The target is a UspA domain-containing protein from Desulfatitalea.

Target sequence: MKIMVGYDGSEMAHRALLVAQKRAKSMQAELHIFTAAGAGKLDSPQNNRLQEGLKDSEMLCKACNIACKLEMSNQELSVAEDIVRYASANQMDEIVIGLRRRSQLGKLLFGSTSRQVILDATCPVLCIK

Starting binder sequence: SEEEEEEEEERSIFVVYVWKTKNGYAVLTFKDFNGPNSTELTVSLEEALDVILEFFEENDEEQ

Predicted starting complex, target first:
């Protein structure tokens, strides 16, 4: 079984990553942590946070004996198109996405990327809060 | 210290599966550790998204 999660260093993506790791451990699945093109610009503070989060997730996967692949994309596609393309090309069984809040106590909502992934994905999408 | 344990946040693993069907979308909600809480079939993406958001809001007791 192969589980994919998109990771851009955001709080939503981090929560999704943690759920995906728990699922991968429970199901003995291979976890693909996927970062779309442009998210890893080298000199941005966002890139530094992204790289640290990826390192932490790799360490957690090793500690829990989760088969894990970190994938960074250089495609000139929208984030949603890139996620769907990767999931199809690698025969992912599940894509994990997170909902976000407008504020700490605000309503939950789907971002444009998450909506497009659900619209276009060829496998089930697991939504988490 | 940090025994805030986790006895109830594993039950707060509220999750939803969604996928396309021939006639729309299937939405499976999970509320606890026993099989699916509900299964909904919708026609449009917006209906599926509304089902998902309502599920999480109804079960969102954490602040």
């Amino acid at each position: 079984m192969k589980i994919m999660v998109g990771y851009d260093g955001s709080e939503m993506a981090h929560r999704a990553l943690l759920v995906a790791q728990k699922r991968a451990k429970s199901m003995q699945a291979e976890l693909h942590i996927f970062t779309a093109a442009g998210a890893g610009k080298l000199d941005s503070p966002q890139n530094n946070r992204l790289q640290e989060g990826l390192k932490d997730s790799e360490m957690l996967c090793k500690a829990c004996n989760i088969a894990c692949k970190l994938e960074m994309s250089n495609q000139e596609l929208s984030v949603a198109e890139d996620i769907v393309r990767y999931a199809s090309a690698n025969q992912m069984d599940e894509i994990v996405i997170g909902l976000r809040r407008r504020s700490q106590l605000g309503k939950l909502l789907f971002g444009s990327t998450s909506r497009q992934v659900i619209l276009d994905a060829t496998c089930p999408v697991l939504c988490i809060k | 210290s940090e025994e805030e344990e986790e006895e109830e946040e594993e039950r707060s693993i509220f999750v939803v599966y969604v996928w396309k069907t021939k006639n729309g979308y299937a939405v499976l909600t999970f509320k606890d550790f026993n099989g699916p809480n509900s299964t909904e079939l919708t026609v449009s993406l917006e209906e599926a998204l509304d089902v998902i958001l309502e599920f999480f809001e109804e079960n969102d007791e954490e602040q």

All structures and outcomes here are computed, and none has been measured experimentally.

## Mutant 1

Binder Val16 makes a backbone hydrogen bond with target Cys127. Binder Tyr17 hydrogen-bonds to target Arg23 and Glu94 and packs against Glu94, Pro124 and Leu126. Does Val16→Ser/Tyr17→Phe make this a weaker binder?

Yes, it is predicted to be weaker, so the starting design remains the current lead. Both positions lose their hydrogen bonds and only graze the target. Their strand may have loosened, though either substitution could be responsible.

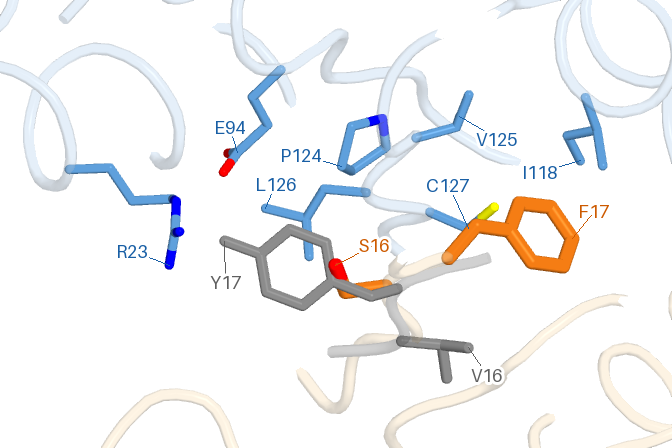
Val16→Ser/Tyr17→Phe near target Arg23, Glu94 and Cys127, with old side chains gray, new ones orange and target residues blue. Dashes in these pictures mark polar contacts in a single prediction; the text counts only contacts that most of the models share.

## Mutant 2

Ile52, on the binder's helix, rests against target Phe110 and Cys127. If Ile52→Val were made, would binding suffer?

Yes, predicted binding suffers. Valine keeps Phe110 but loses Cys127, probably because it is a carbon too short.

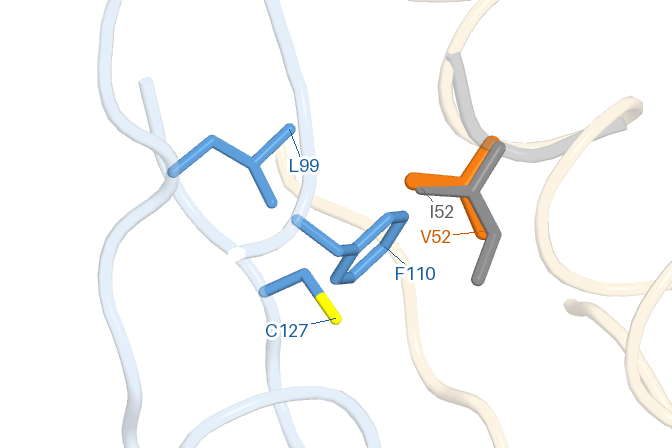
Ile52→Val beside target Leu99, Phe110 and Cys127.

## Mutant 3

Lys20, on the binder's first strand, hydrogen-bonds to the backbone of target Leu119. Does binding survive Lys20→Glu intact?

No, it weakens in the prediction. Glutamate finds no lasting contact, likely because it cannot donate a hydrogen bond to a backbone carbonyl as lysine can.

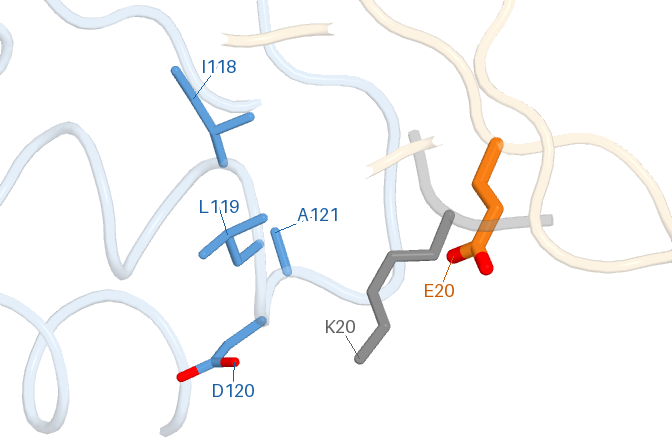
Lys20→Glu beside target Leu119, Asp120 and Ala121.

## Mutant 4

Binder Val16 pairs with target Cys127 through its backbone. Is Val16→Ser alone a gain-of-affinity substitution?

No, it reduces predicted affinity. The backbone bond survives, but binder Val18 loses target Val125, and binder Glu46 loses its salt bridge to target Arg115. A polar side chain here may unsettle how the binder sits.

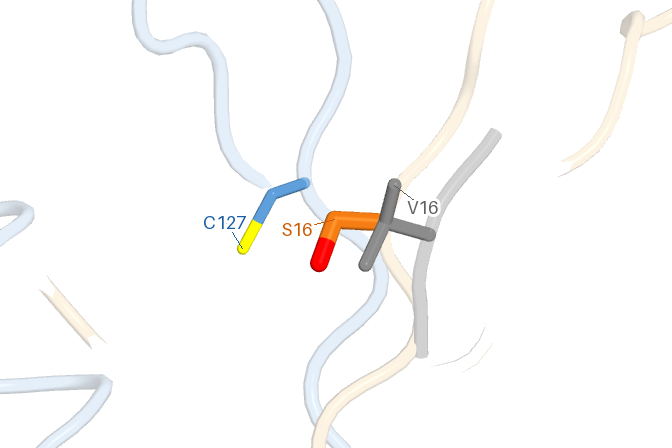
Val16→Ser beside target Cys127.

## Mutant 5

On the binder's helix, Leu49 lies against target Phe110 and Arg115, and Asp60 forms salt bridges with target Arg101 and Lys129. Is Leu49→Phe/Asp60→Leu a stronger binder than the current lead?

No, it is modelled as weaker. Phenylalanine adds target Ile118, which binder Leu45 loses, and leucine trades the salt bridges for packing on target Leu108 and Lys129. Either the added bulk or the lost charge could be the cause.

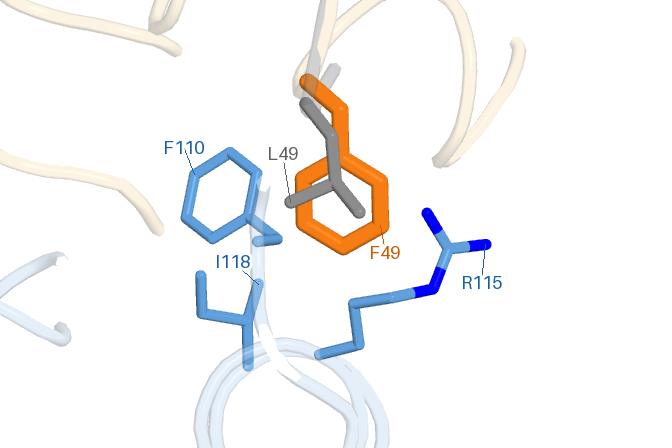
Leu49→Phe among target Phe110, Arg115 and Ile118.

## Mutant 6

Binder Val16 holds target Cys127 by a backbone hydrogen bond. Would you expect Val16→Ile to weaken the binder?

Yes, it is predicted to be far weaker, and no reliable bound arrangement emerges. Isoleucine suits strands and adds only one carbon, so space here may be very tight.

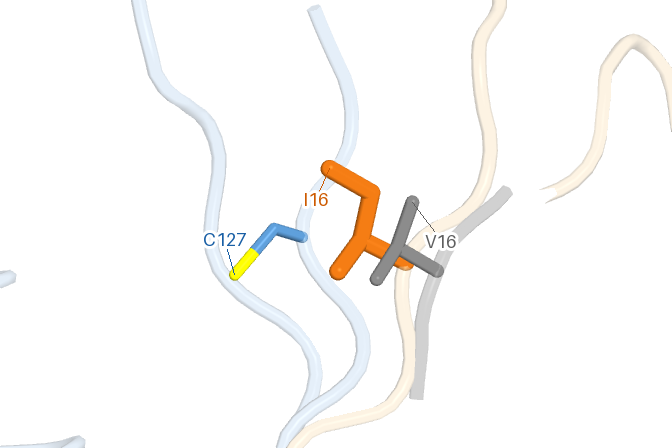
Val16→Ile near target Cys127.

## Mutant 7

Binder Val18 packs against target Ile118 and Val125 and pairs with the latter's backbone. Tyr25, on the binder's second strand, only brushes target Ile118 and Leu119. If Val18→Trp/Tyr25→Gly were made, would binding suffer?

Yes, predicted binding suffers badly, and the binder cannot be placed with confidence. Tryptophan may overfill the site, glycine may destabilize the binder's sheet, or both.

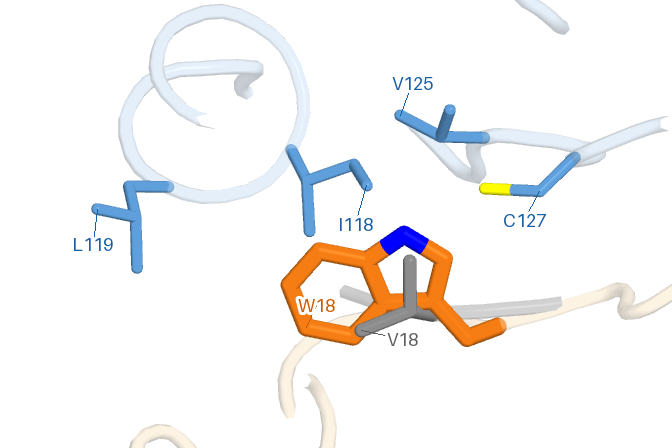
Val18→Trp near target Ile118, Leu119, Val125 and Cys127.

## Mutant 8

Binder Tyr25 skims target Ile118 and Leu119, while Leu53, on the binder's helix, nestles among target Leu99, Leu108, Leu109 and Phe110. Does binding survive Tyr25→His/Leu53→Phe intact?

No, computed binding weakens. Histidine makes no consistent contact, and phenylalanine keeps only Leu108. A rigid ring may fit this hydrophobic cluster poorly, though its effect is not isolated.

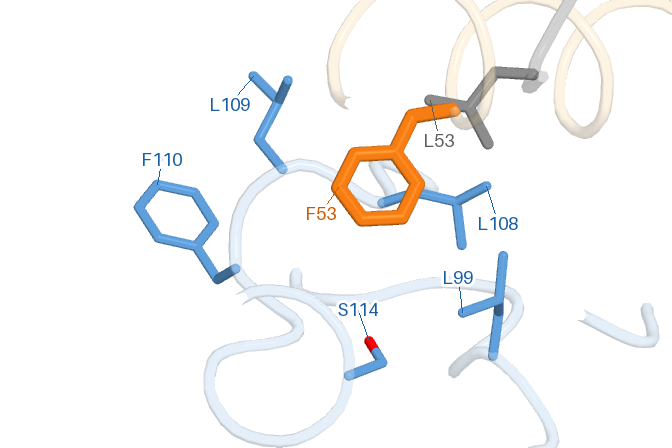
Leu53→Phe among target Leu99, Leu108, Leu109 and Phe110.

## Mutant 9

Binder Leu49 touches target Phe110 and Arg115. Further along the helix, Phe56 sits against target Leu99, Leu108, Cys127, Ile128 and Lys129. Does Leu49→Met/Phe56→Tyr bring a gain of affinity?

No, predicted affinity falls. Methionine keeps leucine's partners, while tyrosine hydrogen-bonds to the Cys127 backbone but stops packing on Cys127 and Ile128. Burying a hydroxyl may be costly, although methionine's flexibility could also contribute.

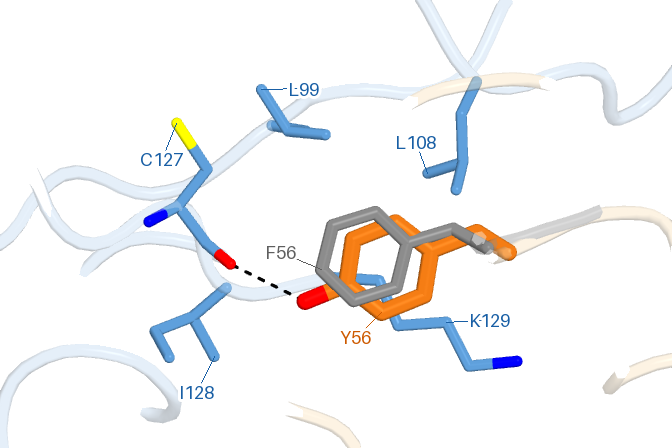
Phe56→Tyr among target Leu99, Leu108, Cys127, Ile128 and Lys129.

## Mutant 10

Binder Leu49 packs against target Phe110 and the positively charged Arg115. Is Leu49→Asp a stronger binder than the current lead?

No, it is predicted to be weaker. Aspartate keeps both partners and forms a salt bridge with Arg115, but binder Val18 and Leu45 lose target Ile118. The ion pair apparently cannot repay putting a charge in a hydrophobic patch.

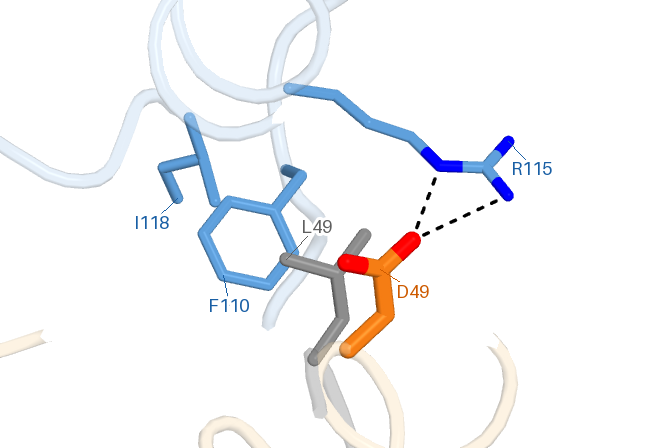
Leu49→Asp beside target Phe110, Arg115 and Ile118.

## Mutant 11

Binder Ile52 contacts target Phe110 and Cys127. Does Ile52→Arg make for a weaker binder?

Yes, far weaker in the prediction, with no dependable placement on the target. A long, charged side chain is probably hard to bury between these nonpolar residues.

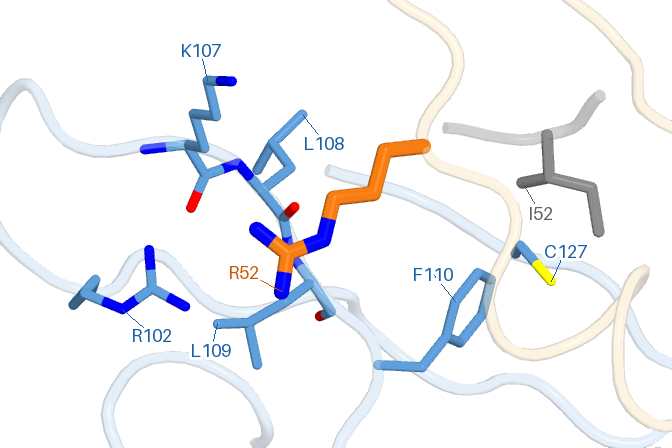
Ile52→Arg laid onto the earlier design's pose, near target Leu108, Phe110 and Cys127.

## Mutant 12

Binder Val18 sits against target Ile118 and Val125, and binder Ile52 against target Phe110 and Cys127. If Val18→Ile/Ile52→Met were made, would binding suffer?

Yes, modelled binding suffers. Isoleucine keeps the backbone bond to Val125 but loses the packing there. Methionine adds target Leu99, while binder Leu53 loses target Leu109 and binder Phe56 loses Cys127. The new side chains may crowd their neighbours.

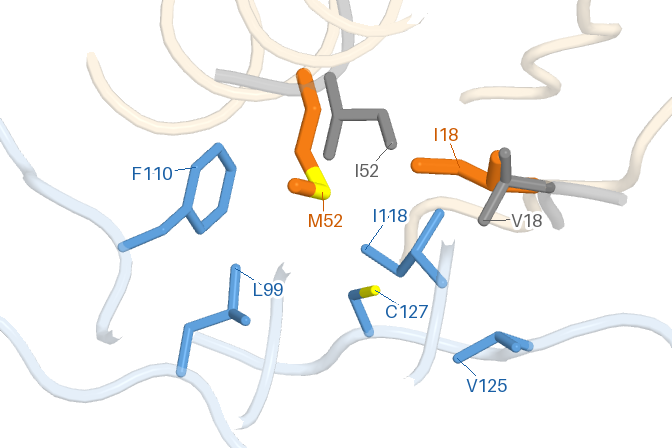
Val18→Ile/Ile52→Met among target Leu99, Phe110, Ile118, Val125 and Cys127.

## Mutant 13

Binder Leu49 meets target Phe110 and Arg115, whereas Gln63, at the binder's tail, has no regular partner. Does binding survive Leu49→Phe/Gln63→Ile intact?

No, it is predicted to weaken. Position 63 stays out of contact, and phenylalanine again gains target Ile118 as binder Leu45 loses it. The repeat suggests that the ring displaces useful packing, although it is never tested alone.

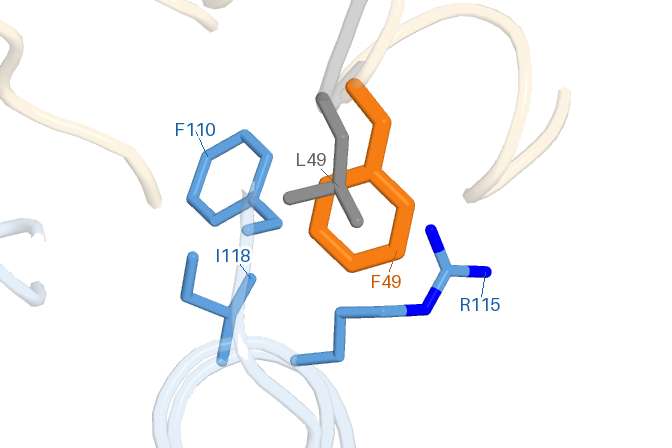
Leu49→Phe beside target Phe110, Arg115 and Ile118.

## Mutant 14

Binder Leu49 offers a nonpolar surface to target Phe110 and Arg115. Is Leu49→Asn a gain-of-affinity substitution?

No, it greatly reduces predicted affinity. Asparagine touches the same partners, but binder Val18 and Leu45 lose target Ile118, and binder Glu46 loses its salt bridge. It likely pays aspartate's price for polarity without the compensating ion pair.

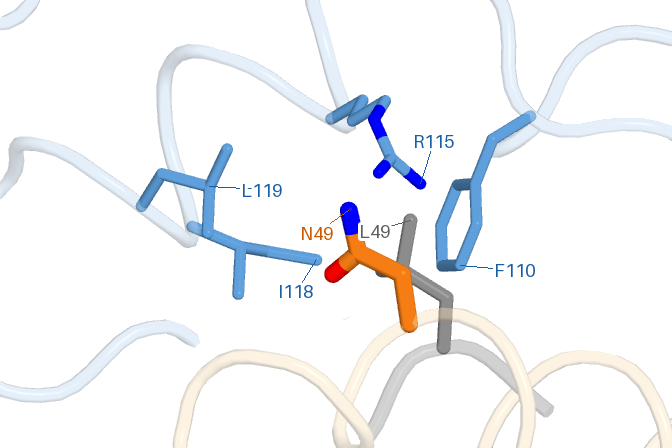
Leu49→Asn among target Phe110, Arg115, Ile118 and Leu119.

## Mutant 15

The ring of binder Phe56 spans target Leu99, Leu108, Cys127, Ile128 and Lys129. Is Phe56→Val a stronger binder than the current lead?

No, it is predicted to be far weaker, and no trustworthy complex emerges. Valine is probably too small to fill this pocket, and it suits helices less well.

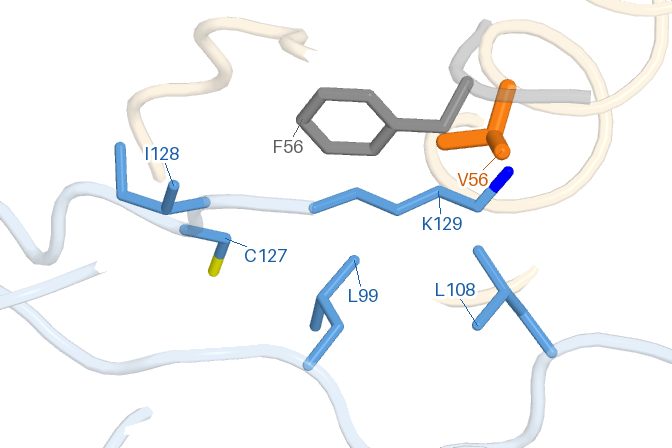
Phe56→Val near target Leu99, Leu108, Cys127, Ile128 and Lys129.

## Mutant 16

Phe14, in a binder loop, grazes target Cys127 and Lys129, and binder Asp60 forms salt bridges with target Arg101 and Lys129. Does Phe14→Asp/Asp60→Tyr give a weaker binder?

No, it is predicted to be about equivalent and is not carried forward. The new aspartate makes no lasting contact, and tyrosine packs against Arg101. The salt bridges seem replaceable, unless the substitutions offset each other.

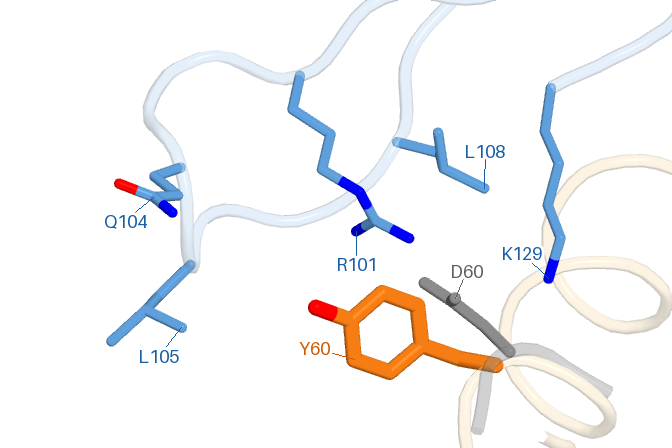
Asp60→Tyr beside target Arg101, Leu108 and Lys129.

## Mutant 17

Binder Tyr17 hydrogen-bonds to target Arg23 and Glu94 and lies against Glu94, Pro124 and Leu126. If Tyr17→Gln were made, would binding suffer?

No, predicted binding actually improves, and this mutant becomes the current lead. Glutamine keeps the Glu94 hydrogen bond and the packing on Pro124 and Leu126, but loses Arg23, and binder Val18 loses its packing. These contacts do not explain the gain, though a slimmer hydrogen-bond donor may fit more comfortably.

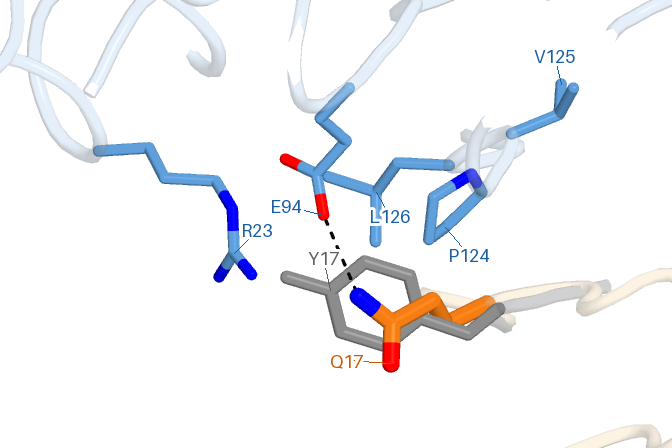
Tyr17→Gln among target Arg23, Glu94, Pro124 and Leu126.

## Mutant 18

In the current lead's loops, Phe14 only brushes target Cys127 and Lys129, and Phe33 has no consistent partner. Does binding survive Phe14→Pro/Phe33→Met intact?

Yes, and it improves in the prediction, making this the current lead. Proline grazes Lys129, and methionine packs against target Lys22 and Arg23. Binder Val18 regains target Ile118 and Val125, while binder Gln17 loses target Leu126. The gain could come from methionine's packing, from proline stiffening its loop, or from both.

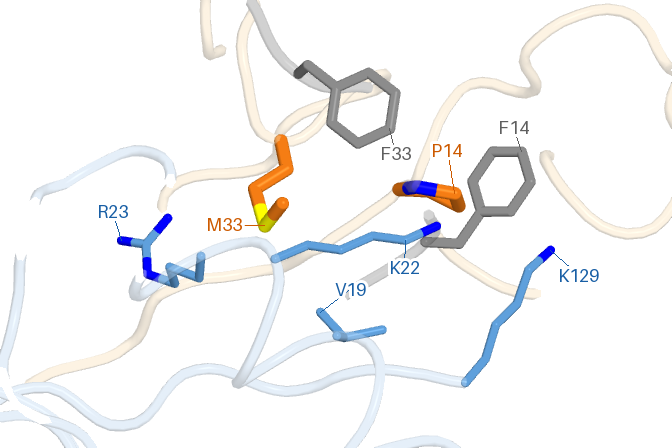
Phe14→Pro/Phe33→Met near target Val19, Lys22, Arg23 and Lys129, with the old binder laid onto the new pose.

## Mutant 19

Binder Val16 pairs with the backbone of target Cys127, and Leu45, on the binder's helix, rests on target Ile118 and Leu119. Does Val16→Ala/Leu45→Phe bring a gain of affinity?

No, predicted affinity is about unchanged, so the current lead stands. Alanine keeps the backbone bond, and phenylalanine adds target Arg115 to leucine's partners. Both may be tolerated, or their effects may cancel.

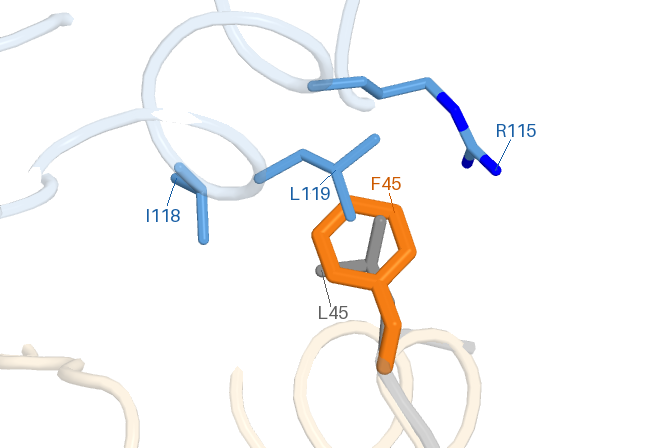
Leu45→Phe beside target Arg115, Ile118 and Leu119.

## The final design

The best design overall carries Phe14→Pro/Tyr17→Gln/Phe33→Met. It is predicted to bind far better than the starting design, with a confidently modelled interface.

Final binder sequence: SEEEEEEEEERSIPVVQVWKTKNGYAVLTFKDMNGPNSTELTVSLEEALDVILEFFEENDEEQ

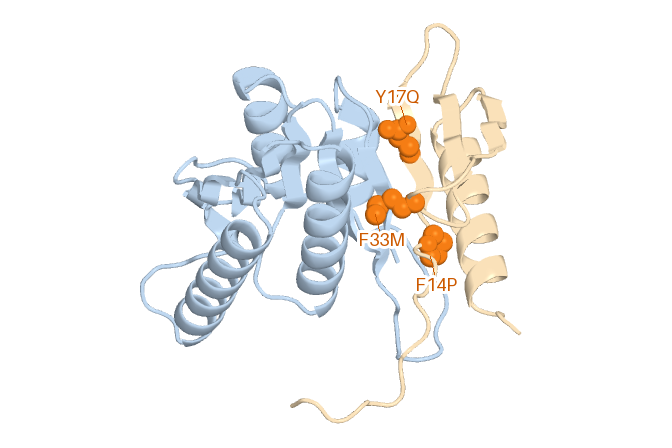
The final complex, with the target pale blue, the binder pale orange and side chains that differ from the start as orange spheres.

## What this target wants

The predictions favor a binder strand that pairs, through positions 16 and 18, with the backbone of target Val125 and Cys127. Valine suits both positions: serine or isoleucine at 16 does worse, as do the double mutants with larger residues at 18. Binder position 17 does best with glutamine facing target Glu94, and position 20 prefers lysine to glutamate beside the backbone of target Leu119.

On the binder's helix, the predictions favor closely fitted hydrophobic side chains: Leu49, Ile52 and Leu53 around target Phe110, and Phe56 between target Leu99, Leu108 and Cys127. Avoid polar or charged residues at 49 and 52, and smaller ones at 52 and 56. Extra bulk in this core brings no predicted benefit, even when it adds a contact.

Binder positions 45 and 60 appear more forgiving, and the loops favor Pro14 together with Met33, which reaches target Lys22 and Arg23, though all of these are tested only in pairs.